The target was a universal stress protein from Polynucleobacter.

Target sequence: MKILVPVDGSQNSLKALKYAINLAKGLTAKSSIVVINVHDDSSFNYINQFVTYEDIKNFLIENSQKEMKPAQKLLAKSDITHSFIIEIGNISETILSIADKEKVGLIVIGSKGRSELSDILLGSVAHRITHKAKQPVLVVK

Starting minibinder: MDAEFLRAIAALAFELAREGGDEPVELAVPLSDDGVEYFDFDGDPEEQERVARRFDELLRRRR

Folding the sequences together gives this model.
Amino acid sequence: MKILVPVDGSQNSLKALKYAINLAKGLTAKSSIVVINVHDDSSFNYINQFVTYEDIKNFLIENSQKEMKPAQKLLAKSDITHSFIIEIGNISETILSIADKEKVGLIVIGSKGRSELSDILLGSVAHRITHKAKQPVLVVK
Amino acid sequence: MDAEFLRAIAALAFELAREGGDEPVELAVPLSDDGVEYFDFDGDPEEQERVARRFDELLRRRR
């Protein structure tokens, strides 16, 4: 069974991944973890007037690789089968679409992303995913 | 969605909470009417049993 874990380089997303690893260890059926990183491209529509699309894409891929490094290190220490996905697009819509395509049984997410304030109980991405996902969503606070 | 899977997830969440986990978690379970039901896991054994019964109710076939 597949568990989808979005990461954005924040400590909250790494907490969610650590939780998903511990959960996968306890399941009797073999589970795998799919880690996804999504970069929002909406602000780059304006910038595309000044730089090439290839430059934007390479910049986003490089940032995704940096954000994924802690997740890669954490999973390399585990015995859990895993894979990594990098996407560019609307964050919540892309996560929901990939969850359906990969036929995941569970989404595990942090309650907040890297830009949300500590006094917010639930970030906008997590809120959309919990309300729109067809799969159960485990929110790690 | 499989009730046995949800129960396994909940049991593990309660176990992790009881073992000194300081990361509170919430499970959002989609309902057939576009609603969502939320379940908290705080290590309380009485809550664990109540959650398991609720999963059986949510996923029970009505025939």

All structures and effects described here were predicted by computation, not measured in experiments.

## Step 1: A8Q

Binder Ala8, in the first helix, only grazed target Leu27. With A8Q, predicted affinity increased, and this design became the reference for the next comparison. Gln8 lay against target Thr28 and hydrogen-bonded to its side chain and backbone, probably helping by reaching polar groups that alanine could not.

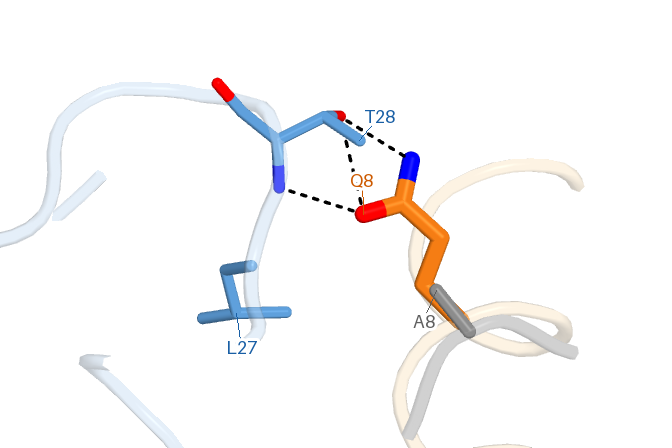
A8Q beside target Leu27 and Thr28, with the old side chain gray, the new one orange and target residues blue. Dashes in these pictures mark polar contacts in a single prediction; some don't hold up in repeat predictions, and the text doesn't count them.

## Step 2: E26Q

Glu26, in the binder's first strand, made a backbone hydrogen bond with target Val139 and a salt bridge with Lys141. Predicted binding was weaker with E26Q. The backbone bond survived, but target Lys141 lost its salt bridges to both this position and binder Asp40, suggesting that charge pairing mattered.

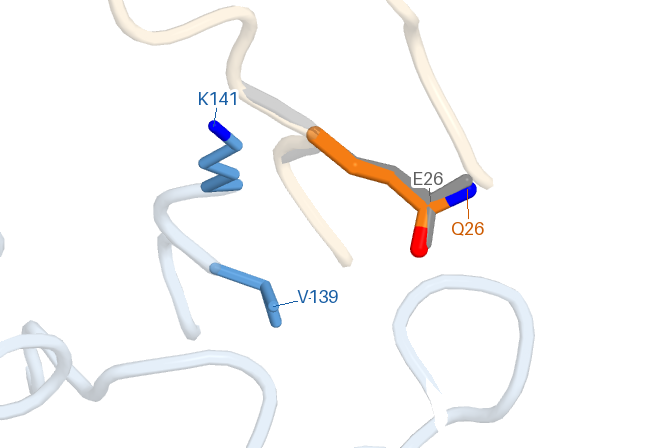
E26Q with target Val139 and Lys141.

## Step 3: F5H

Binder Phe5 rested against target Met1, Leu27, Gly105 and Leu106. The predicted effect of F5H was negative. His5 only brushed target Met1, and although binder neighbours picked up contacts, the smaller, more polar ring seemed poorly suited to this greasy patch.

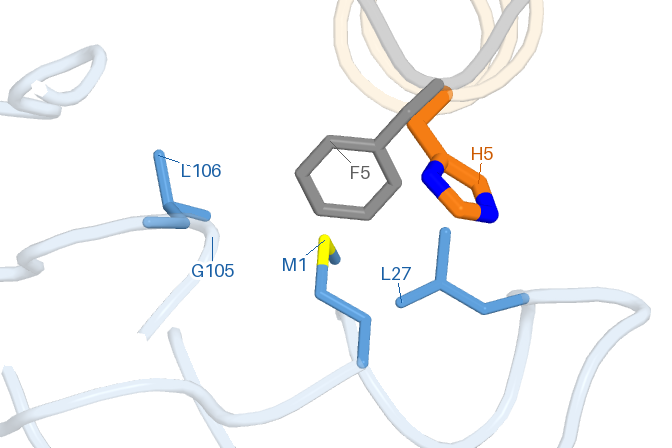
F5H among target Met1, Leu27, Gly105 and Leu106.

## Step 4: Q8R, I9L, E23I, V36I

In the reference, binder Gln8 hydrogen-bonded to target Thr28, Ile9 touched target Leu23, loop residue Glu23 salt-bridged target Lys15, and Val36 met target His131. Mutating all four made predicted affinity much lower.

Arg8 bonded to the backbone of target Gly26 instead, and Ile23 lost the salt bridge. Leu9 added target Leu106, while Ile36 kept its partner. The lost polar interactions may have been responsible, but no mutation was isolated.

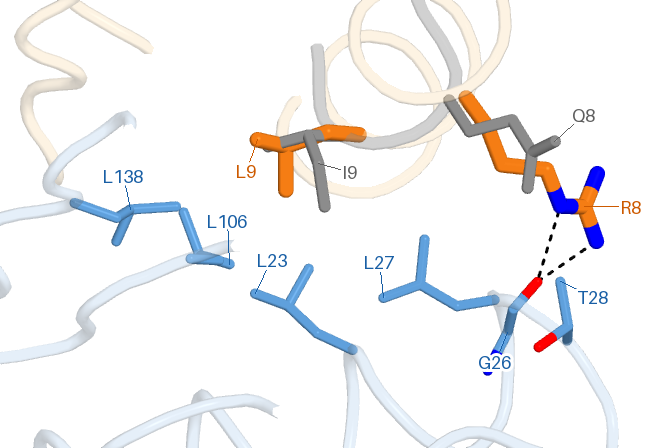
I9L and Q8R near target Leu23, Gly26, Thr28 and Leu106.

## Step 5: F5L, I9L, E23R, E26R

Binder Phe5 and Ile9 covered hydrophobic surface, while Glu23 and Glu26 paired with target Lys15 and Lys141. This variant was expected to be a much weaker binder. Leu9 again reached target Leu106, but Leu5 retained only target Met1, and both charge pairs vanished. Losing the ring and placing arginines near lysines plausibly both hurt.

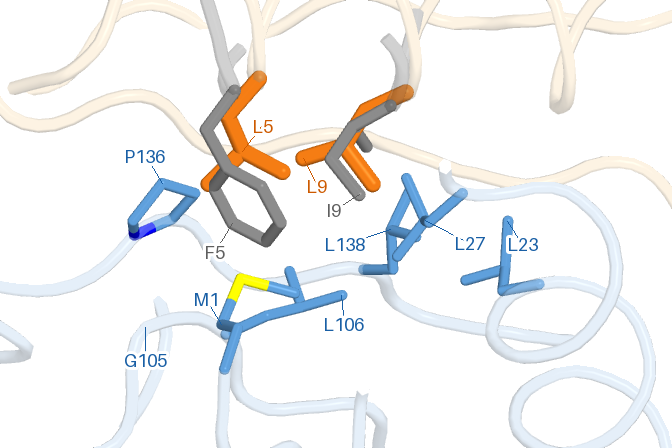
F5L and I9L with target Met1, Leu23, Leu27 and Leu106.

## Step 6: V25T

Val25, on the binder's first strand, sat against target Tyr19, Leu138 and Val140. Predicted affinity decreased with V25T. Thr25 kept those partners and added target Val139, but binder Glu26 lost its salt bridge. A hydroxyl may have been costly in these largely nonpolar surroundings, at least in this background.

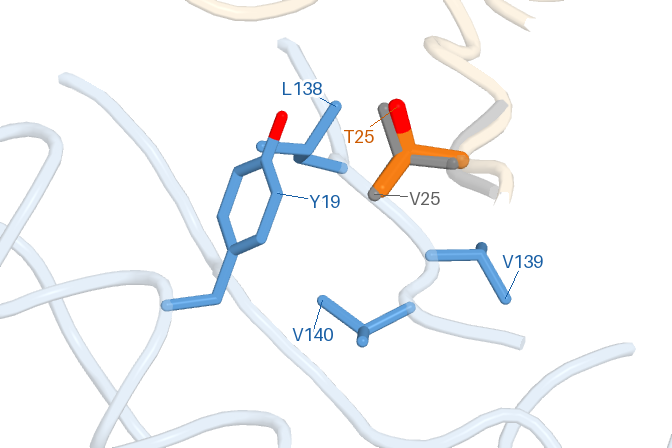
V25T against target Tyr19, Leu138, Val139 and Val140.

## Step 7: Q8D, A13S, L16E, V25L

Besides Gln8, the partner of target Thr28, this step changed the binder residues around target Tyr19: Ala13 scarcely reached it, while Leu16 and Val25 pressed against it. The predicted effect was negative.

Asp8 preserved the hydrogen bonds to target Thr28, and Ser13 formed one to Tyr19. However, Glu16 made little contact and Leu25 lost target Leu138, so poorer packing may have outweighed the new bond.

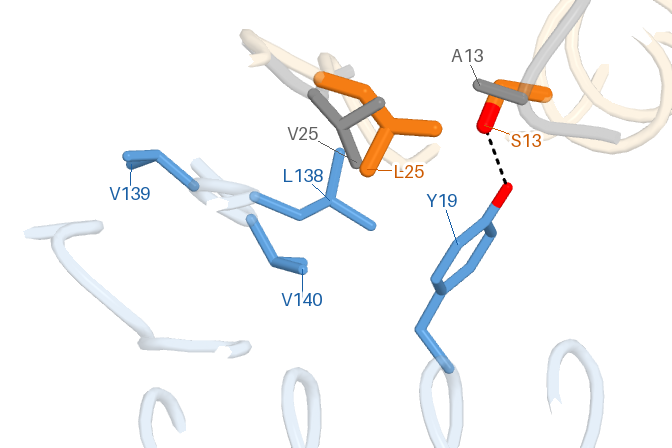
V25L and A13S around target Tyr19, Leu138 and Val140.

## Step 8: I9M, L16A, E23D, E26S

Binder Ile9 touched target Leu23, Leu16 covered target Tyr19 and Asn22, and both glutamates paired with target lysines. Together, these mutations gave far weaker predicted binding. Met9 added target Leu106 and Asp23 kept its salt bridge, but Ala16 had no lasting contact and Ser26 kept only its backbone bond. Those two truncations were plausible, unseparated causes.

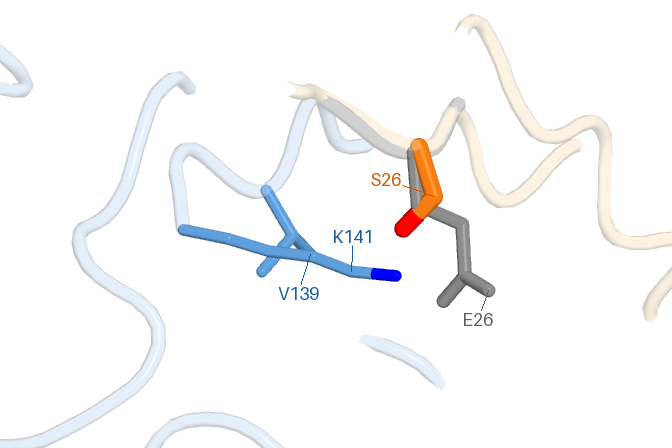
E26S beside target Val139 and Lys141.

## Step 9: L12F, A13G, V25F, E26R

Binder Leu12 lay on target Leu23, Gly26 and Leu27, Ala13 and Val25 bordered target Tyr19, and Glu26 paired with target Lys141. Predicted affinity was lower for the combination.

Phe12 shifted toward target Tyr19 and Asn22, Gly13 lost contact, and Phe25 held only target Leu138. Arg26 brought positive charge close to Lys141. Both repulsion and poorly fitting rings could have contributed.

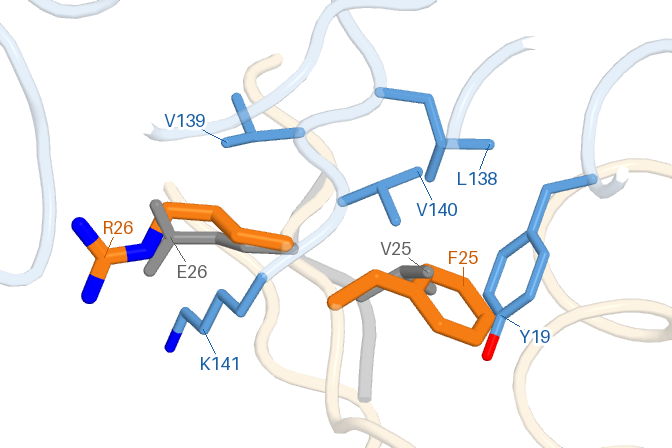
V25F and E26R with target Tyr19, Leu138 and Lys141.

## Step 10: E26D

E26D shortened the binder side chain that salt-bridged target Lys141, preserving its charge. Predicted affinity decreased. Asp26 nevertheless kept that bridge and the backbone bond to target Val139, so the contacts offered no clear explanation.

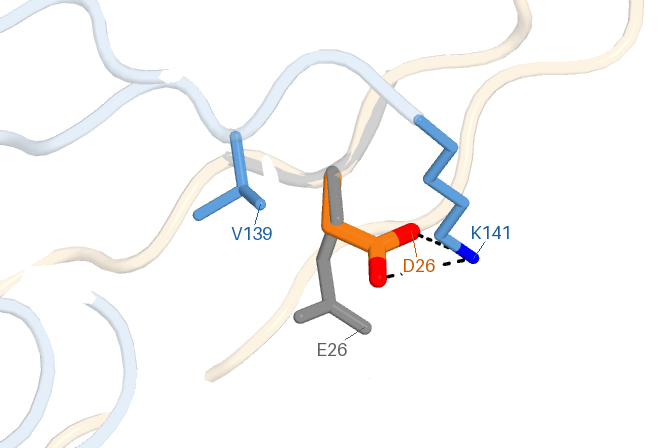
E26D next to target Val139 and Lys141.

## Step 11: A13L, L16M, V25T, E26Q

The reference still carried only A8Q. Its Ala13 grazed target Tyr19, Leu16 and Val25 sat against that ring, and Glu26 paired with target Lys141. Predicted binding was stronger with the four mutations, and all were carried forward.

Leu13 reached target Tyr19 and Leu138, and Met16 added target Leu23. Thr25 kept its neighbours, while Gln26 lost the salt bridge. Since V25T and E26Q had each been unfavourable alone, the gain probably came from fuller packing at binder position 13, 16 or both.

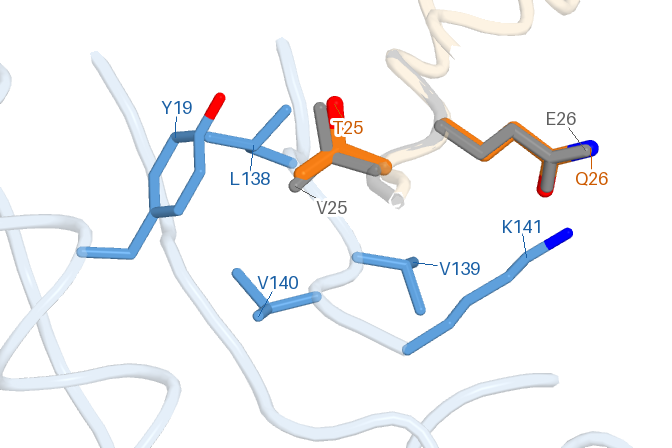
V25T and E26Q near target Tyr19, Leu138, Val139 and Lys141.

## Step 12: L27E

Binder Leu27, in the first strand, leaned on target Leu138. The predicted effect of L27E was strongly negative. The binder could no longer be placed reliably, leaving its new contacts unknown. A charge here may have disrupted hydrophobic packing at the interface or within the binder itself.

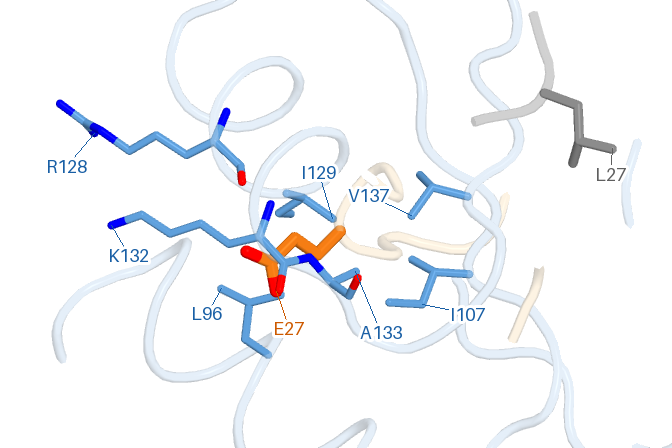
L27E overlaid on the earlier design's pose, with target residues including Ile129, Ala133 and Val137.

## Step 13: S32P

Ser32 lay in a binder loop with no persistent target contact. S32P left predicted affinity essentially unchanged and was not kept. Pro32 likewise found no partner, which probably explained the tolerance.

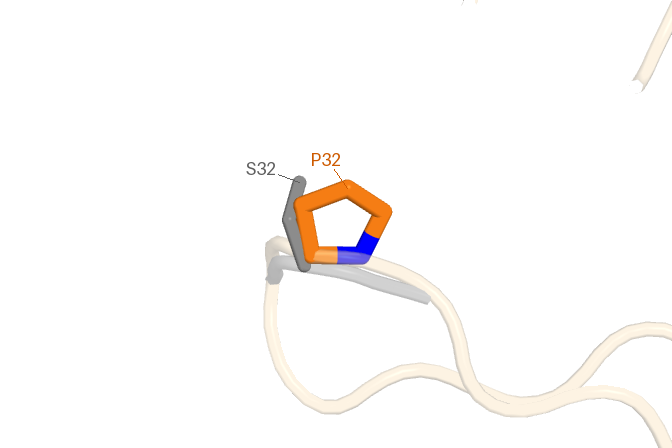
S32P, with no target residue near enough to draw.

## Step 14: I9L

Binder Ile9 contacted target Leu23 and Leu27. With I9L alone, predicted affinity was higher, making this the new reference. Leu9 traded target Leu27 for Leu106, which binder Phe5 relinquished, and binder Asp40 regained its salt bridge to target Lys141. Leucine's branching may have suited the helix and this surface better. Any such benefit in steps 4 and 5 had presumably been masked by the accompanying mutations.

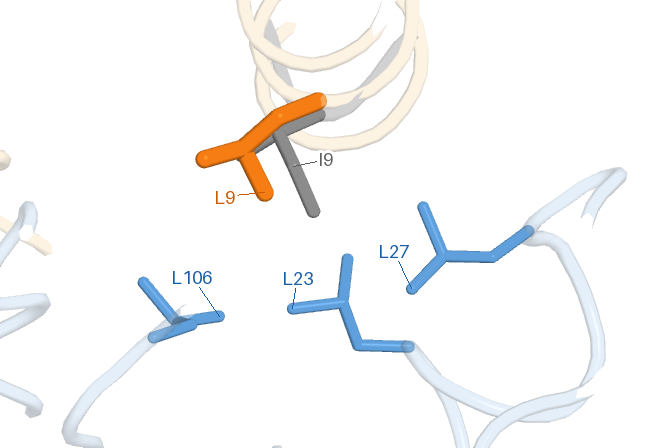
I9L among target Leu23, Leu27 and Leu106.

## Step 15: F5H, Q8M, L12I, L13E

Along the binder helix, Phe5 and Leu12 shared target Leu27, Gln8 bonded to target Thr28, and Leu13 touched target Tyr19 and Leu138. Predicted affinity decreased sharply when all four were mutated.

The binder shifted, with His5 and Met8 meeting target Pro136 and Ile12 keeping only target Leu23. Glu13 and the unchanged Leu9 lost their contacts. Added polarity on the hydrophobic face probably contributed.

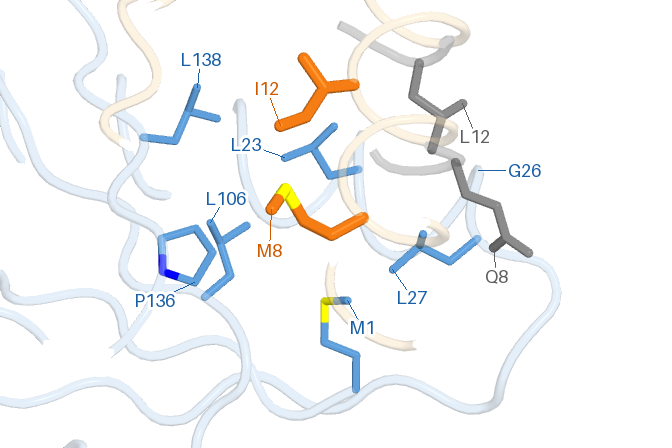
L12I and Q8M with target Met1, Leu23, Leu106 and Pro136.

## Step 16: T25V

Binder Thr25 touched target Tyr19, Leu138 and Val140, and T25V restored the original residue. Predicted binding stayed about the same, so threonine remained. Val25 met the same partners, and the contrast with step 6 suggested that valine's advantage depended on its neighbours.

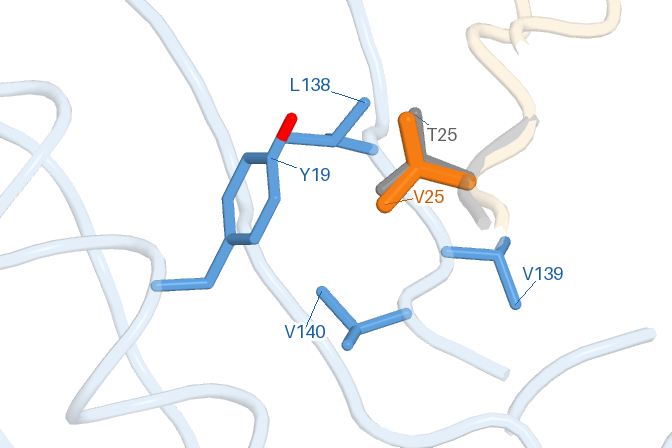
T25V against target Tyr19, Leu138 and Val140.

## What the predictions favoured

The best design came from step 14. It carried A8Q, I9L, A13L, L16M, V25T and E26Q, and was expected to be a much stronger binder than the start.

Final sequence: MDAEFLRQLAALLFEMAREGGDEPTQLAVPLSDDGVEYFDFDGDPEEQERVARRFDELLRRRR

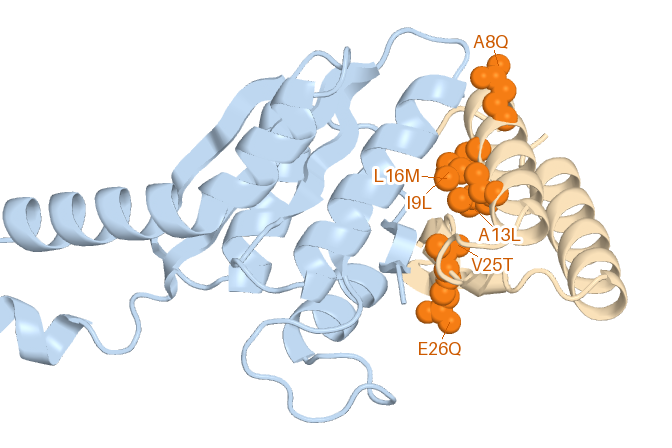
The final complex, with the target pale blue, the binder pale orange and side chains differing from the start as orange spheres.

The predictions favoured a hydrophobic helix face over target Met1, Tyr19, Leu23, Leu27 and Leu106. On the binder, that meant aromatic Phe5, leucines at 9 and 12, and sizeable nonpolar residues at 13 and 16, which were never tested separately. Gln8 supplied a hydrogen bond to target Thr28.

They also favoured backbone pairing of binder positions 24, 26 and 28 with target Lys141, Val139 and Val137, supported by binder Leu27 and compact valine or threonine at 25. Acidic binder residues at 23 and 40 complemented the target's lysines. At 26, glutamate beat both single replacements, although glutamine was tolerated alongside fuller helix packing.

The changes to avoid, by these predictions, were histidine at binder position 5 and glutamate at 27. Combined mutations also argued, less directly, against acidic or tiny residues at 13 and 16, bulky ones at 25, and arginines facing target Lys15 or Lys141.